Side-chain changes in a minibinder designed against a Pseudomonas TolC family protein

The target was a TolC family protein from Pseudomonas, possibly a single domain of it. Proteins of this family form outer-membrane channels for export and efflux. The site was a helical surface on which leucines and aromatic residues lay beside charged side chains.

Target sequence: MRRCRMRMGTAAAEAALASYEQEGLLPLEESANAFSDYGKRQERLVSLVRQSEASRAAAQQAAIRYREGTTDFLVLLDAEREQLSAEDAQAQAEVELYRGIVAIYRSLGGGWQPSA

Starting binder, 78 residues: DKKEFLKLLFELIDILAGRKGRVSRREYLEVLEKLYEAIKKNPKYYKVVANAYDKARKEGKENAEKIKKEAIKLLEKI

A model of the two together, with the target as the first chain:
């Protein structure tokens, strides 16, 4: 399930490559670089999703310990700041993954736009 | 200064009590960072911020103005 929300982007990229190869066209160097970059962006997003989940869990634990009196307020603030920073990094990585899909499409000579 | 600190503190209270609609992660992070720096400069602010945080989390938007008034009183003592 961890790849469910990214399945359409990955599937679209794989389908575009398969269609290109089926028509007897070899990937150009530009297209090969776009697919490689997309894969790196996927790996980065997966890593940042895991980091966000871990930092969210850590912040929840810090809040519990703070209410119990076993940690101080600044430790709680640090945990919340880390959670917010990790979630922001994940959101940025989601945008970069989407831009990677556009780059693949353009490298195959398409005029596709992800939005109006 | 105390006026800038109070503005930040009121913003924290409004965010945590739910008085603001949608607050971006970046907006909340900026408030937390600025309050953290304020506590570093004036450690006496620690108690004021922690008290406001606790009450805003627990008491909801109906009590936000009460929490702000209590914060002003606490700030005047220090």
């Amino acid at each position: 399930m961890r790849r469910c929300r990214m399945r359409m982007g990955t599937a679209a990229a794989e389908a575009a490559l398969a269609s290109y190869e089926q028509e007897g066209l070899l990937p150009l160097e530009e297209s090969a670089n776009a697919f490689s970059d997309y894969g790196k962006r996927q790996e980065r997003l997966v890593s940042l999703v895991r980091q966000s989940e871990a930092s969210r869990a850590a912040a929840q634990q810090a809040a519990i310990r703070y209410r119990e009196g076993t940690t101080d307020f600044l430790v709680l603030l640090d945990a919340e700041r880390e959670q917010l920073s990790a979630e922001d990094a994940q959101a940025q990585a989601e945008v970069e993954l989407y831009r990677g899909i556009v780059a693949i499409y353009r490298s195959l000579g398409g005029g596709w736009q992800p939005s109006a | 200064d105390k006026k800038e600190f109070l503005k930040l503190l009121f913003e924290l209270i409004d965010i945590l009590a739910g008085r603001k609609g949608r607050v971006s992660r970046r907006e909340y992070l900026e408030v937390l960072e600025k309050l953290y720096e304020a506590i570093k400069k004036n450690p006496k602010y620690y108690k004021v911020v922690a008290n406001a945080y606790d009450k805003a989390r627990k008491e909801g938007k109906e009590n936000a103005e009460k929490i702000k008034k209590e914060a002003i009183k606490l700030l005047e003592k220090i």

The binder faced the site with its second and third helices. The second ran along target residues L74 to D88, while the third covered F73 and reached Y66 and E80. All structures and binding effects described here were calculated, and only experiments could confirm them.

The first step was L29F/V49M. Binder L29 had rested against target R81 and L84, and binder V49 against target F73. The variant was predicted to bind much more weakly than the starting design, and it had no reliable docked position. Both replacements were larger and may have crowded the interface, although their effects could not be separated.

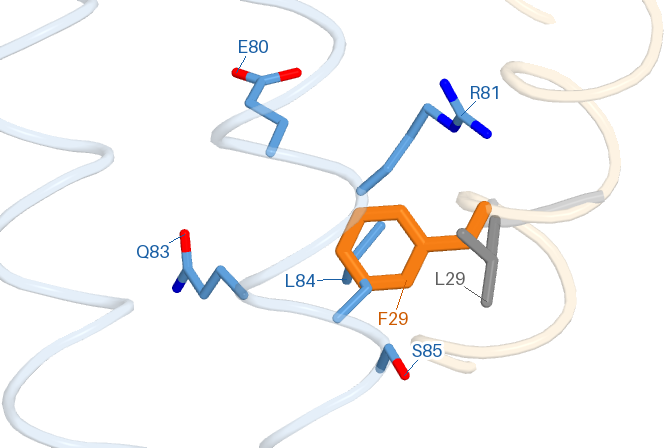
L29F overlaid on the earlier design's pose near target R81, L84 and S85, with the old side chain in gray, the new one in orange and target residues in blue. In every panel, a dashed line is a polar contact in that particular model; the text goes by what most predictions agree on, which may be fewer bonds.

The second step, L29A, shortened the same leucine beside target R81 and L84. Predicted binding was much weaker, and the binder could not be placed with confidence. In the starting design, the leucine's packing apparently supplied support that a methyl group could not.

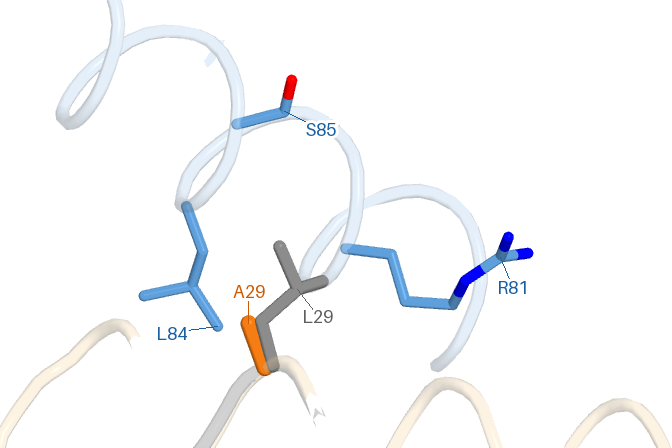
L29A beside target R81, L84 and S85.

The third step combined Y36A/Y53W. Binder Y36 had lain across target L74, L77 and R81, while Y53 had touched target F73, L76 and E80 and hydrogen-bonded to E80. This pair was also predicted to bind far more weakly, with no dependable pose. Lost hydrophobic surface at 36, the missing hydroxyl at 53, or both could have been responsible.

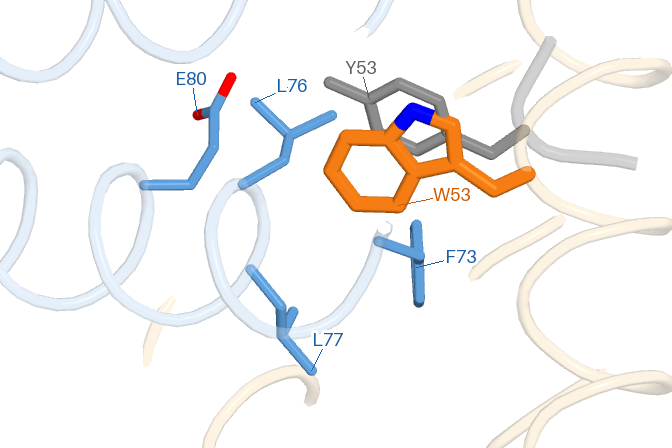
Y53W among target F73, L76, L77 and E80.

In the fourth step, R26K replaced a binder arginine that had formed a salt bridge with target D88. Predicted binding was essentially unchanged, and the change was not kept. The lysine made no lasting contact with the target, which suggested that this salt bridge contributed little.

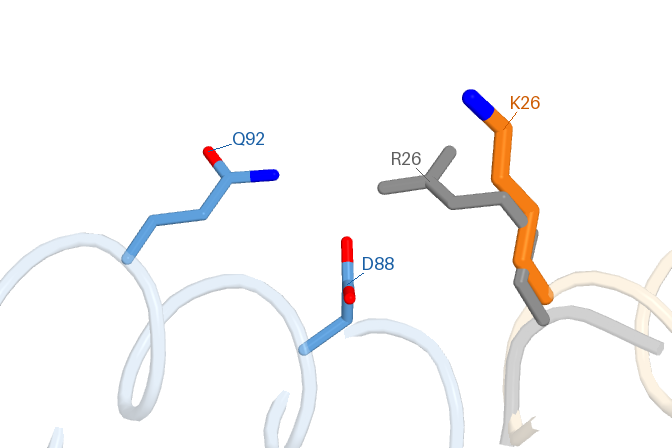
R26K near target D88 and Q92.

The fifth step was Y28K, at a binder tyrosine that had hydrogen-bonded to target E80 and leaned on L84. The binder was predicted to bind more weakly, and its placement became uncertain. Lysine could in principle pair with E80, but its flexible chain was probably a poor substitute for a ring against L84.

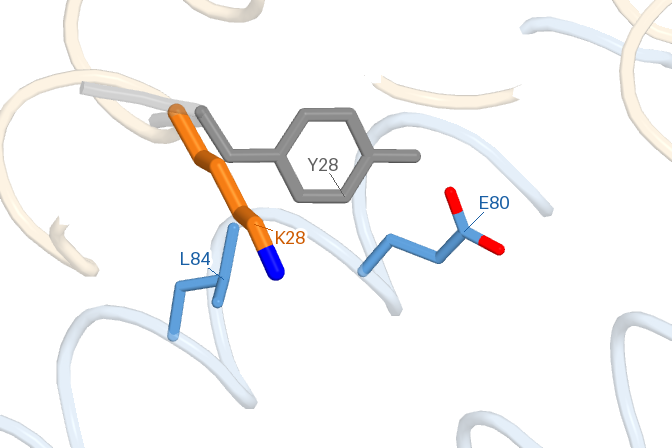
Y28K beside target E80 and L84.

The sixth step, R26T/Y28F/D54I, altered the binder residues that had made the salt bridge to target D88 and hydrogen bonds to target E80 and Y66, respectively. The prediction was for much weaker binding, without a settled pose. Giving up several polar contacts together may have been too costly, but no single change could be blamed.

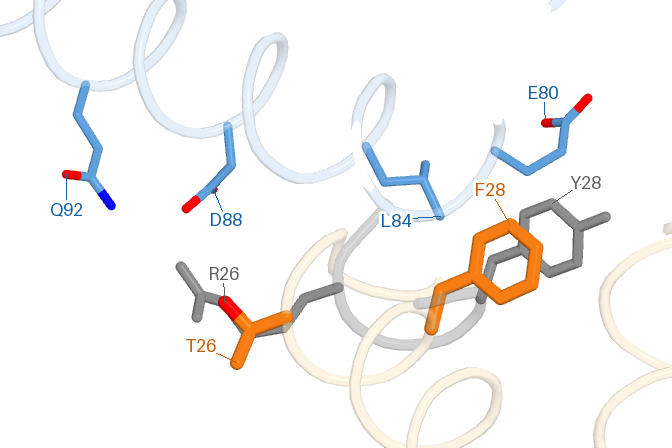
Y28F and R26T with target E80, L84, D88 and Q92.

The seventh step introduced E33P/Y36L/Y46L. Binder E33 had touched target R81, and Y36 had covered L74, L77 and R81. Binder Y46 had contacted target F73 and L74 and hydrogen-bonded to the F73 backbone. The variant was predicted to bind much more weakly and lacked a credible docked arrangement. Proline tends to disrupt a helix from within, so E33P was a plausible cause, though the leucines were not tested separately.

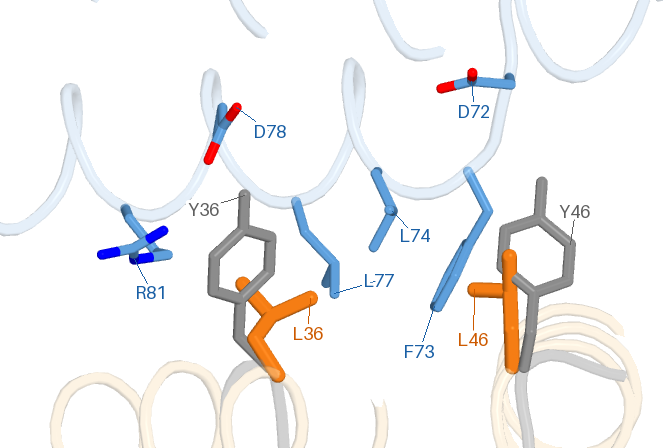
Y36L and Y46L overlaid on the earlier pose near target F73, L74, L77 and R81.

The eighth step was R25W/R26K/L32H. Binder R25 had lain against target L84 and E87, R26 had paired with D88, and L32 had touched R81. Binding was predicted to weaken sharply, and no trustworthy pose emerged. Because R26K alone had been neutral, suspicion fell on the bulky tryptophan or the more polar histidine.

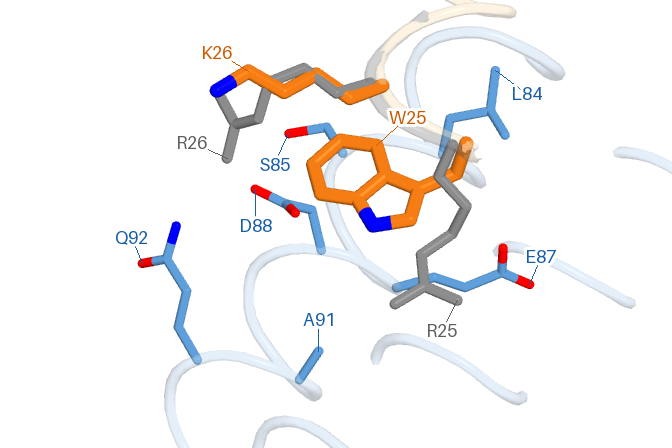
R25W and R26K overlaid on the earlier pose near target L84, E87 and D88.

The ninth step, Y36I/D54N, changed the binder tyrosine over target L74, L77 and R81 and the aspartate hydrogen-bonded to target Y66. This variant was predicted to bind much more tightly and became the best design so far. I36 packed against L77 and R81, and N54 preserved the bond to Y66. Binder L32 also reached target E80, while Y46 gained packing and a hydrogen bond with target D72. The compact isoleucine may have let the helices settle closer, and asparagine removed a negative charge facing a rather acidic site. The gain belonged to the pair, and both changes were carried forward.

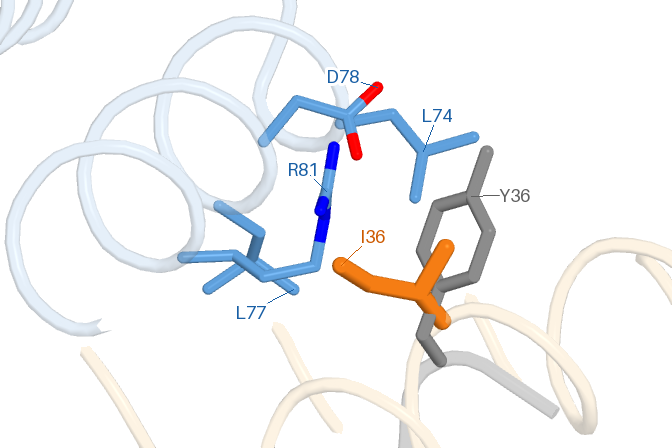
Y36I with target L74, L77, D78 and R81.

The tenth step applied L32K/I36K/A50I to that design. Binder L32 had touched target E80 and R81, I36 had touched L77 and R81, and A50 had sat against F73. Much weaker binding was predicted, and the docking was unreliable. Two lysines in place of hydrophobic residues beside the positive R81 offered a likely explanation, though the branched isoleucine at 50 might also have fitted poorly.

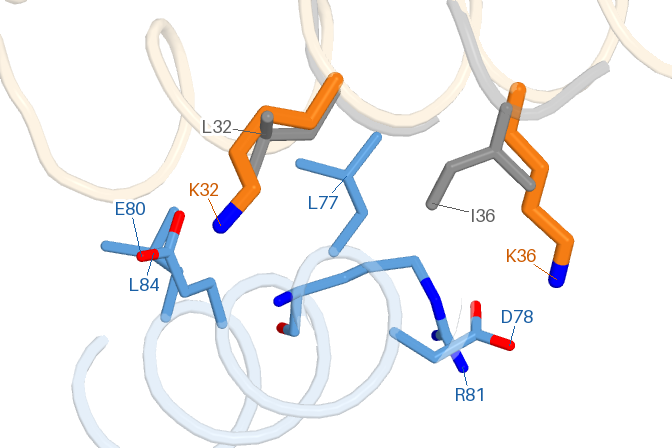
I36K and L32K overlaid on the earlier pose near target L77, E80 and R81.

The eleventh step was Y53F alone. The binder tyrosine had nestled among target F73, L76, L77 and E80, with a hydrogen bond to E80. The variant was predicted to bind far more weakly than the best design so far and had no well-defined pose. Since only the hydroxyl had been removed, its bond to E80 appeared to be an important anchor, perhaps strengthened by the hydrophobic surroundings.

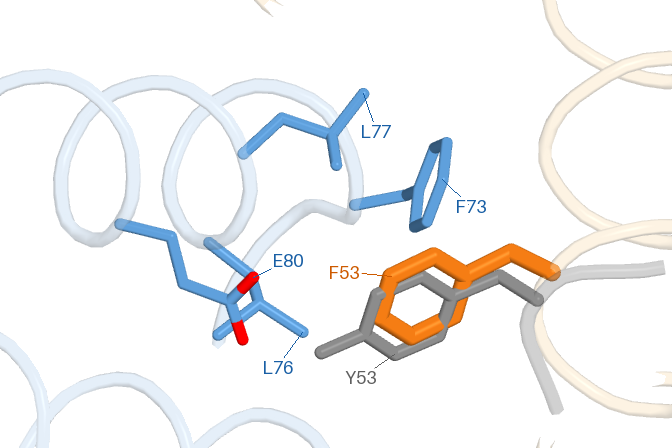
Y53F among target F73, L76, L77 and E80.

The twelfth step, Y46E, replaced a binder tyrosine that had contacted target D72, F73 and L74, hydrogen-bonding to D72 and the F73 backbone. The new binder was predicted to bind more tightly, and the change was retained. E46 touched F73 and hydrogen-bonded to the L74 backbone, while binder L32 gained contact with target L77. A carboxylate can accept a bond from an exposed backbone amide, which may have suited this spot better than the large ring did.

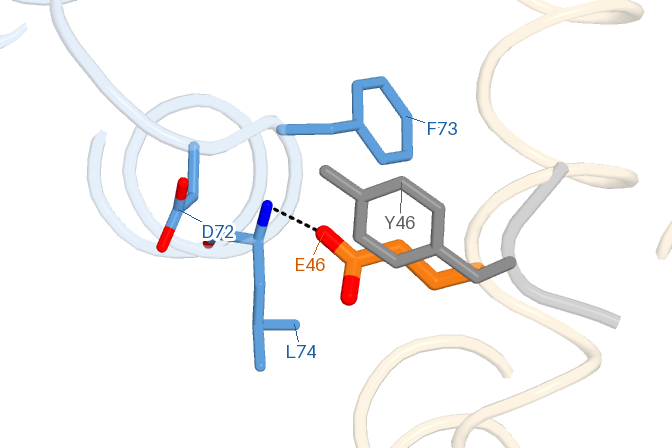
Y46E beside target D72, F73 and L74.

The thirteenth step paired L32V/E46F. Binder L32 had by then packed against target L77, E80 and L84, and E46 had touched F73 and bonded to the L74 backbone. Predicted binding fell far below that of the best design so far, with no convincing placement. Valine had less reach and suited a helix less well, while phenylalanine could not make the backbone bond, so either might have mattered.

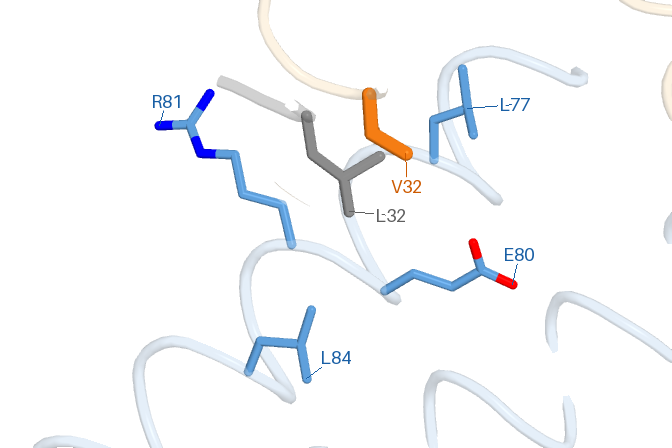
L32V near target L77, E80, R81 and L84.

The fourteenth step was Y28F/I36R. Binder Y28 had bonded to target E80 and touched L84, and I36 had lain against L74, L77 and R81. The pair was predicted to bind more weakly. F28 kept the L84 contact but lost the hydrogen bond. R36 kept its packing and formed a salt bridge with target D78, yet it also brought positive charge close to R81. The contact of binder E33 with R81 and the backbone bond from E46 both disappeared. Repulsion and these losses may have outweighed the new salt bridge.

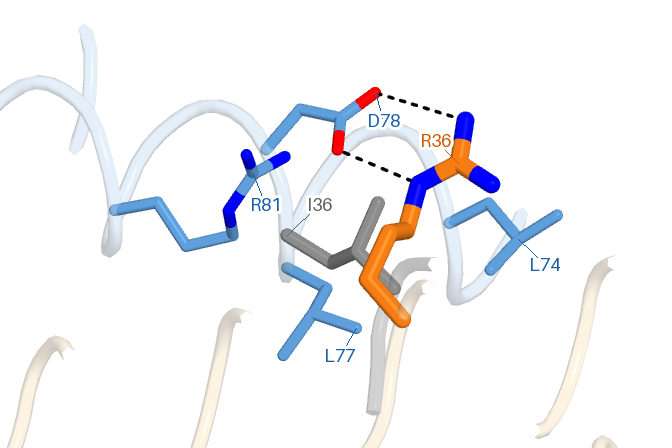
I36R with target L74, L77, D78 and R81.

The fifteenth step combined Y28R/E46H/Y53W, at binder residues that had hydrogen-bonded to target E80, the L74 backbone and E80, respectively. The result was much weaker predicted binding. R28 still touched L84, H46 touched F73, and W53 occupied the tyrosine's former place, but none kept its hydrogen bond. The salt bridge from binder R57 to E80 was lost too. Leaving E80 without its polar partners was a likely cause, consistent with Y53F.

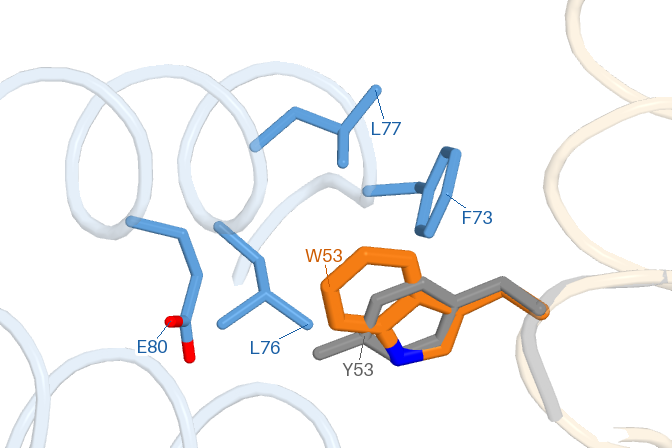
Y53W with target F73, L76, L77 and E80.

The sixteenth step was R25S/L29A/A50E. Binder R25 had touched target L84 and D88 and formed a salt bridge with E87. Binder L29 had contacted R81, L84 and S85, and A50 had rested on F73. Tighter binding was predicted, and all three changes were kept. S25 hydrogen-bonded to E87 and still touched L84 and D88, A29 touched only L84, and E50 packed against F73 and Y66 while hydrogen-bonding to Y66. Binder I36 gained contact with target D78 and L32 with R81, whereas Y28 lost its bond to E80, L32 its contact with L77, and E46 its contact with F73.

L29A had been very unfavorable alone in the starting design, so its effect seemed to depend on the surrounding residues. Smaller side chains at 25 and 29 may have let the helix reseat, or the new bond to Y66 may have offset a cost. The contacts did not distinguish these possibilities.

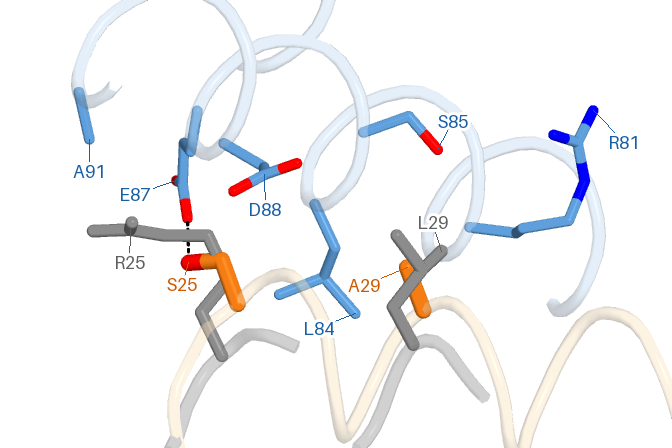
R25S and L29A near target R81, L84, E87 and D88.

This design, carrying R25S/L29A/Y36I/Y46E/A50E/D54N, was the best overall. It was predicted to bind much more tightly than the starting design, with a confidently modelled interface.

Final binder: DKKEFLKLLFELIDILAGRKGRVSSREYAEVLEKLIEAIKKNPKYEKVVENAYNKARKEGKENAEKIKKEAIKLLEKI

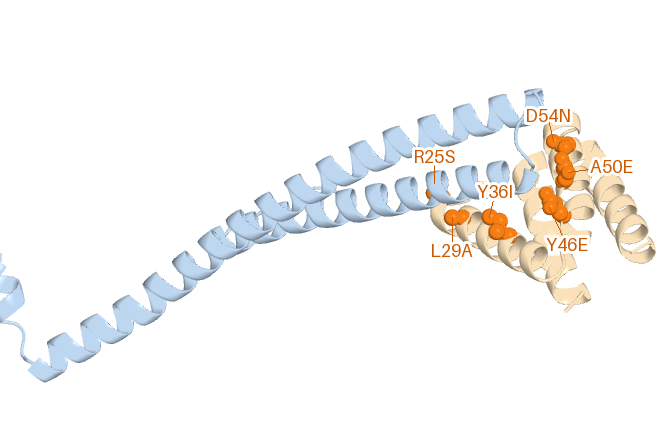
The final complex, with the target in pale blue, the binder in pale orange and side chains differing from the start as orange spheres.

Taken together, the predictions favored hydrophobic cover over target F73, L74, L77 and L84, with polar partners for E80 and Y66. The clearest requirement was tyrosine at binder position 53, packing among F73, L76 and L77 and bonding to E80, which binder R57 also engaged. Leucine at 32 and isoleucine at 36 suited the surface around L77 and R81, and tyrosine at 28 suited L84 even without its hydrogen bond. At one end of the site, the favored design had glutamate at 46, although its contacts did not persist, and hydrogen-bonding glutamate and asparagine at 50 and 54 facing Y66. At the other, serine at 25 and alanine at 29 were favored only as part of a combination, and the salt bridge from 26 to D88 appeared dispensable. The predictions argued against losing the hydroxyl at 53, putting lysine at 28, or shortening 29 alone in the starting design. Less directly, they disfavored positive charge beside target R81, added bulk at 25 or 29, and proline within the contacting helix.